User: A loop phenylalanine stands out in this site on an archaeal peptidylprolyl isomerase. How does the starting nanobody meet it?

Target: MPMRIPGRYAHARHILVGSKSEAQAILNEITNARKPLRMFKKMARDYSKCPTAEKKGDLGEFHERQMDPAFSRQVWAQELESCDCFIKTRFGFHLIWVHSRDD

Starting nanobody: QVQLVESGGALVQPGGSLRLSCAASGFISRDSVMSWYRQAPGKEREWVAAIIIRNGYTSYEDSVKGRFTISRDDARNTVYLQMNSLKPEDTAVYYCARLASPLSYSYDYWGQGTQVTVSS

Expert: Every structure and binding effect here is computed from a predicted interface, not measured. Numbering each chain sequentially, that residue is target F91, surrounded by binder V33, Y57, S59, L99 and P102.

User: What does L103F in CDR3 do?

Expert: It is predicted to be severely damaging. Binder L103 nestles against target H14, L59, M67, F71 and H94 and shares a backbone hydrogen bond with D68. Phenylalanine leaves no reliable binding mode, perhaps because its rigid ring fits that pocket poorly.

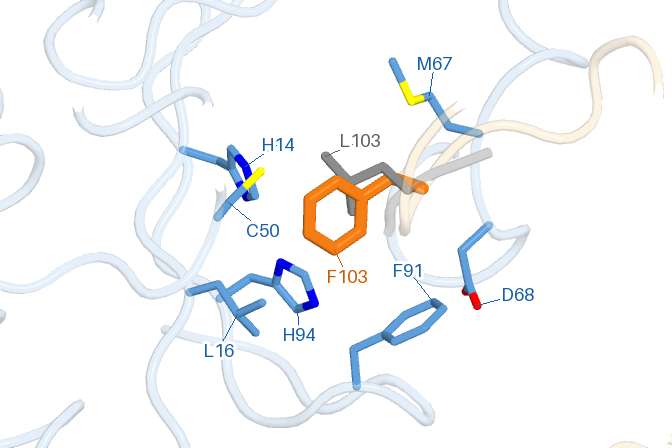
L103F, with the old side chain gray, the new one orange, and target residues including H14, M67 and H94 blue. Only one of the repeated predictions is pictured each time, with dashes for its possible hydrogen bonds; the text counts only contacts that most of the models share.

User: And V33D with Y57F?

Expert: The pair is computed to be highly unfavorable, and the nanobody's placement becomes uncertain. V33 in CDR1 touches target F91, while Y57 in CDR2 hydrogen-bonds to F91's backbone. Either a charge beside the ring or the missing hydroxyl could be responsible.

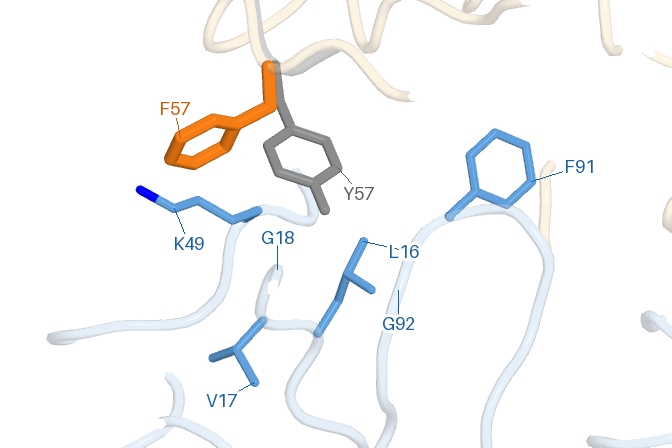
Y57F overlaid on the earlier pose, near target G18, K49 and F91.

User: What about D31Q with P102R?

Expert: This design is predicted to be very damaging. D31 in CDR1 and P102 in CDR3 both lean on target P51, and P102 also meets target C50 and F91. No dependable complex emerges; arginine may be too long and polar for that patch.

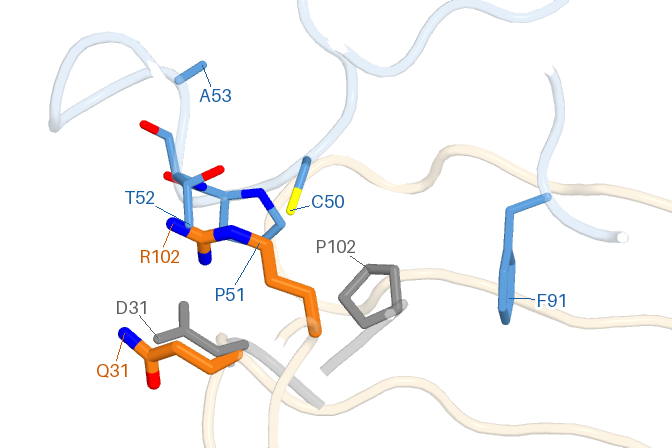
P102R and D31Q overlaid on the earlier pose, near target C50, P51 and F91.

User: How does A50W fare?

Expert: It is computed to be strongly unfavorable. A50 in CDR2 only grazes target F91, yet tryptophan yields no convincing pose, suggesting little spare room.

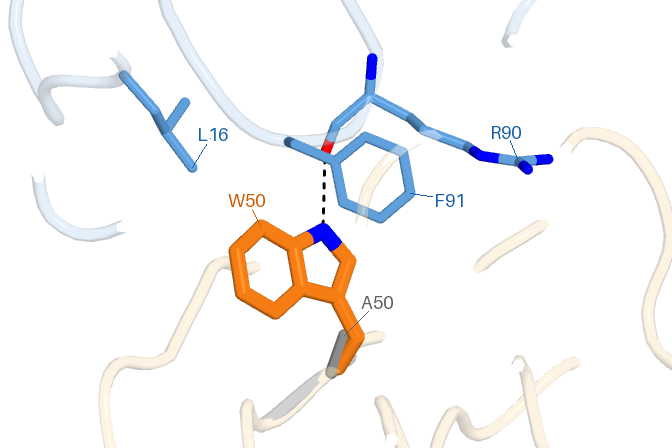
A50W beside target L16, R90 and F91.

User: And P102N?

Expert: Alone, this mutation is predicted to be severely damaging, with docking left uncertain. Proline probably supplies both a nonpolar surface for target C50, P51 and F91 and a backbone constraint that asparagine lacks.

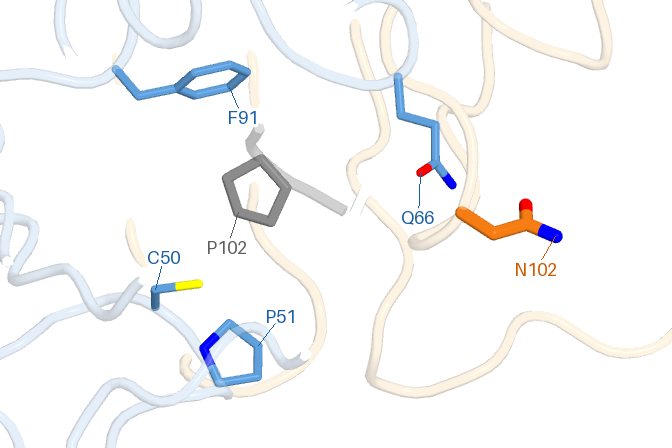
P102N overlaid on the earlier pose, near target C50, P51 and F91.

User: What about S101H with Y105S?

Expert: These CDR3 mutations are computed to be favorable, and the design becomes the current lead. Binder S105 keeps tyrosine's backbone bond to target Q66 and adds hydrogen bonds to the R65 and Q66 backbones, though contact with P69 goes. Binder H101 brushes target C50, T52 and L59, where serine had no steady partner, and binder L103 loses target M67. A short hydroxyl reaching the target's backbone may explain the gain, but neither mutation is isolated.

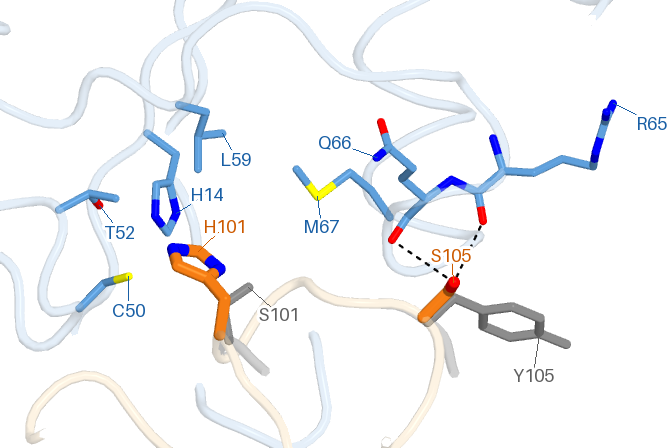
Y105S and S101H with target C50, L59, R65, Q66 and M67.

User: From there, L103V with Y107Q?

Expert: Together they are predicted to be highly damaging, giving no trustworthy pose. In CDR3, Y107 only skims target R90, whereas L103 occupies the pocket around target L59 and F71. Valine may fall short there, although glutamine could contribute.

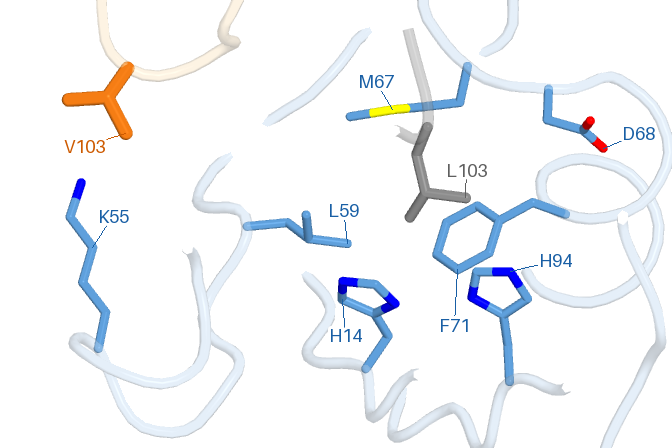
L103V overlaid on the earlier pose, near target H14, L59 and F71.

User: And D31N with S105E?

Expert: That combination is computed to be very unfavorable. Binder N31 still touches target P51, but binder E105 loses serine's side-chain bonds to the target's R65 and Q66 backbones. A likely reason is that glutamate cannot donate hydrogen bonds to carbonyls.

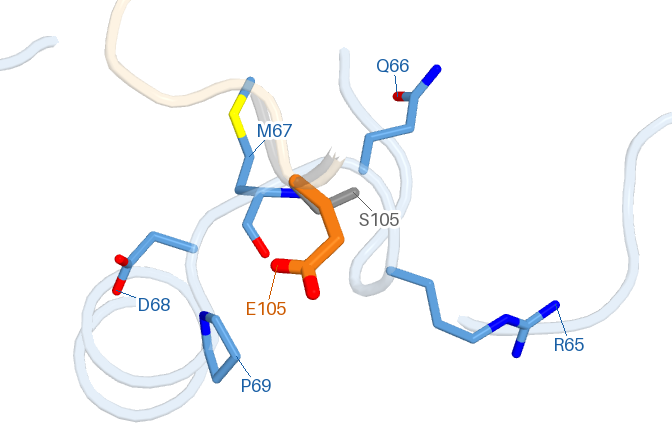
S105E beside target R65, Q66 and M67.

User: What do R54K and N55Y do?

Expert: This CDR2 pair is computed to be unfavorable. Binder K54 stays against target P51 and forms a salt bridge with target E54. Binder Y55 trades asparagine's hydrogen bond to the target's K49 backbone for packing along K49, C50 and P51. The added contacts may not repay that loss.

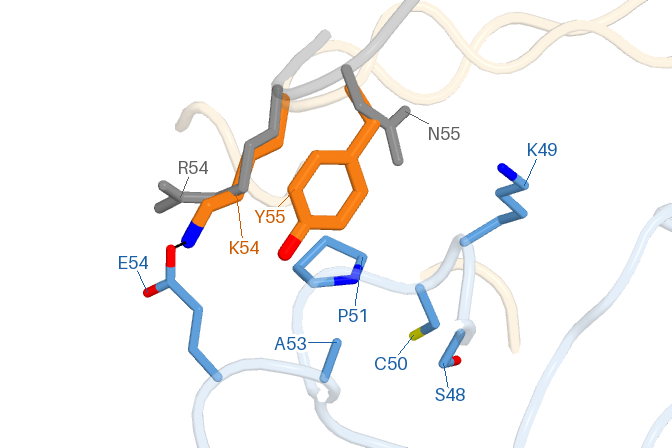
N55Y and R54K with target K49, P51 and E54.

User: How about P102Q?

Expert: It is predicted to be severely damaging. Proline's packing on target C50, P51 and F91 gives way to an unresolved complex, so a longer amide seems no better a substitute than asparagine.

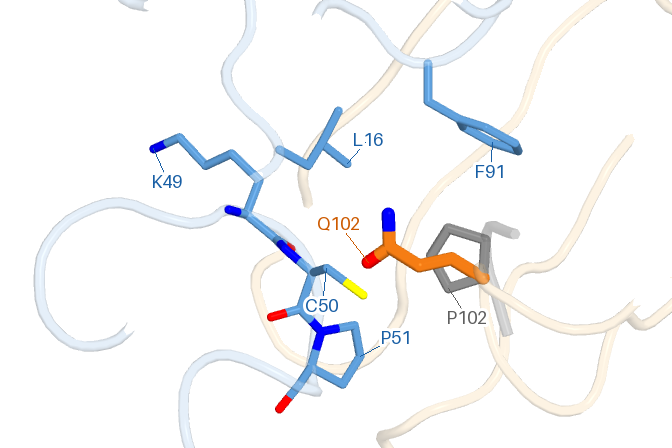
P102Q overlaid on the earlier pose, near target C50, P51 and F91.

User: And I52V with H101F?

Expert: The design is computed to be strongly unfavorable. V52 in CDR2 still meets target P51, and binder F101 exchanges histidine's light contacts for target M67. Binder Y57 gains target L16, but binder V33, A50 and P102 all lose target F91. The enclosure around that ring may loosen, through either mutation.

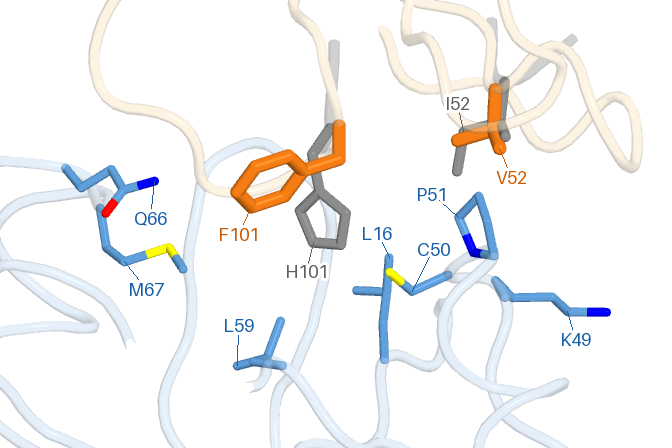
I52V and H101F with target P51, L59 and M67.

User: What does Y57N do?

Expert: It is predicted to be very damaging, with no credible docking. Binder Y57 lies against target G18 and K49 while bonding to the F91 backbone; asparagine is probably too short to do both.

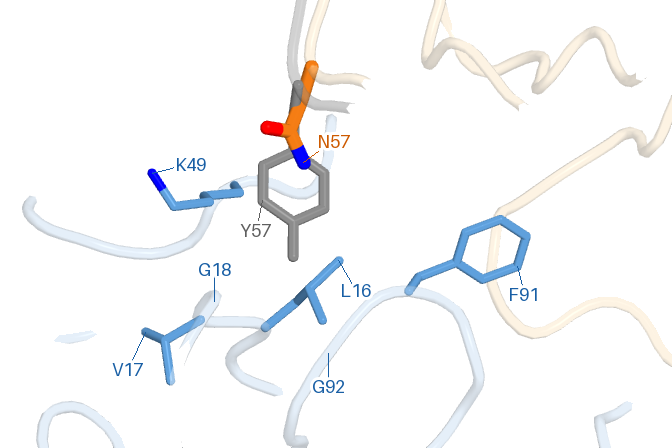
Y57N beside target G18, K49 and F91.

User: And P102E with S104R?

Expert: These are computed to be highly unfavorable, leaving the pose unsettled. S104 in CDR3 lightly touches target Q66, M67 and D68. Arginine might crowd them, but losing the proline against target C50, P51 and F91 could suffice.

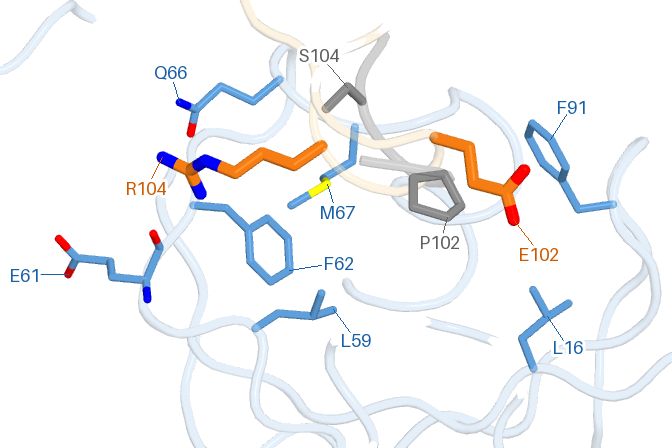
S104R and P102E overlaid on the earlier pose, near target Q66, M67 and F91.

User: What about S104A?

Expert: It is predicted to be advantageous and joins H101 and S105 in the current lead. Alanine grazes the same target residues as serine, while binder S59 loses its bond to the target's R90 backbone and binder P102 loses target F91. These contacts do not explain the improvement.

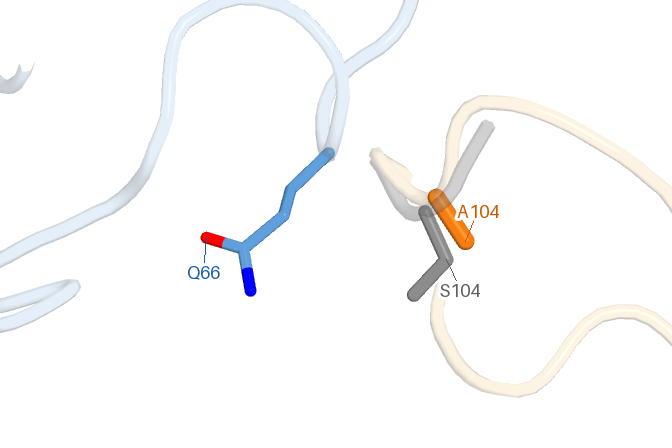
S104A beside target Q66.

User: How does S105T compare?

Expert: It is computed to be unfavorable. Threonine still rests on target Q66 and M67, and binder L103 regains M67, but the hydrogen bonds to the target's R65 and Q66 backbones disappear. The extra methyl may disturb their geometry.

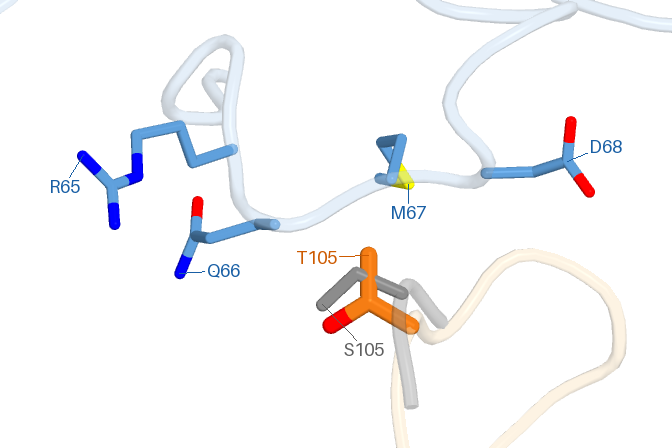
S105T beside target R65, Q66 and M67.

User: And Y57F with S105D?

Expert: The pair is predicted to be severely damaging. Both keep their packing, but binder F57 loses the hydrogen bond to target F91, and binder D105 the one to target R65. Each removes a hydroxyl donor, so either or both may matter.

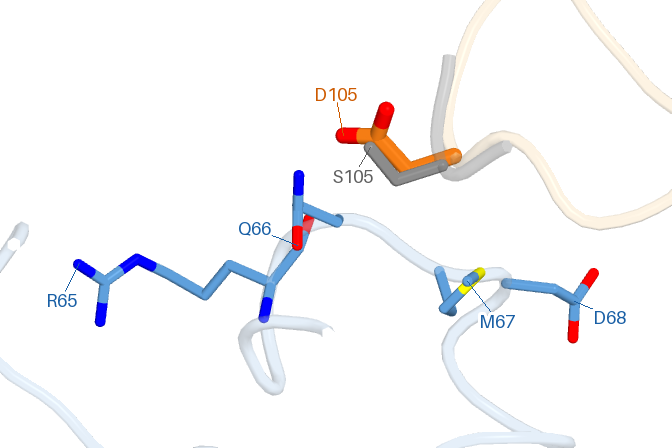
S105D beside target R65, Q66 and M67.

User: What about L99K with L103F?

Expert: This design is computed to be very unfavorable and has no reliable pose. L99 in CDR3 ordinarily covers target F91, where charge may be unwelcome. Phenylalanine in place of L103, by target H14, L59 and F71, is already predicted to be damaging alone in the starting nanobody.

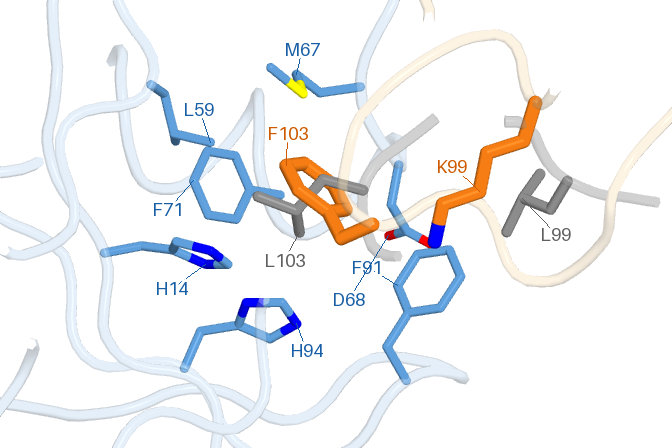
L103F and L99K with target H14, L59, F71 and F91.

User: And A104T?

Expert: It is predicted to be highly damaging. Threonine brushes target Q66 and M67 but no longer D68, and binder H101 loses M67. Binder S59 and S105 gain bonds to the backbones of target R90 and Q66, respectively, so the contacts offer no clear explanation. A branched side chain might strain the loop.

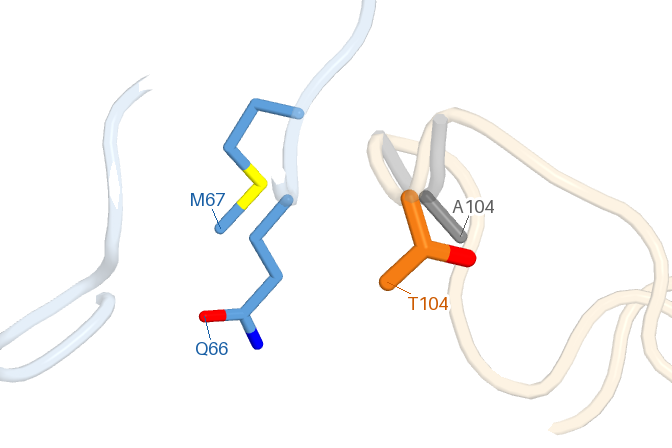
A104T beside target Q66 and M67.

User: Which design comes out best overall?

Expert: The one carrying S101H, S104A and Y105S is computed to be far more favorable than the start, with a confidently modelled interface.

Its sequence: QVQLVESGGALVQPGGSLRLSCAASGFISRDSVMSWYRQAPGKEREWVAAIIIRNGYTSYEDSVKGRFTISRDDARNTVYLQMNSLKPEDTAVYYCARLAHPLASSYDYWGQGTQVTVSS

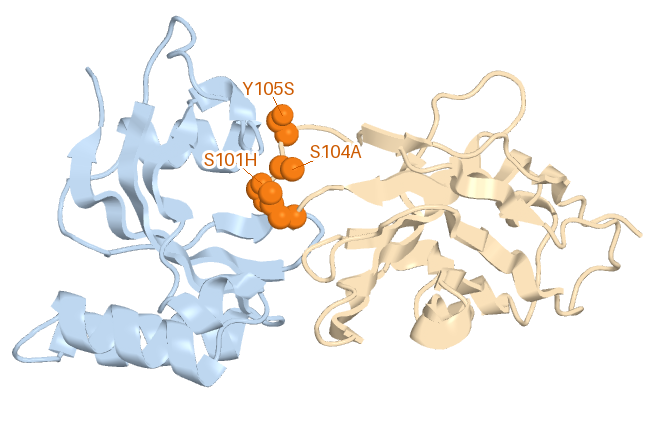
The whole final complex, with the target pale blue, the binder pale orange and side chains that differ from the start as orange spheres.

User: What does this target want from a binder?

Expert: The predictions favor nonpolar cover for target F91 from binder V33, A50 and L99, proline at binder 102 against target C50 and P51, and leucine at 103 in the pocket of target H14, L59 and F71. They also favor hydrogen bonds to the target's backbone: binder N55 to K49, Y57 to F91, and S105 to R65 and Q66. Alanine is preferred at binder 104, while H101, against target M67, arrives only alongside S105 and earns no separate credit.

They disfavor bulk at binder 50 or 104, polar replacements for P102, phenylalanine at 103, asparagine at 57 and threonine at 105. Acids at 105 also look unsuitable, though that evidence comes only from paired mutations.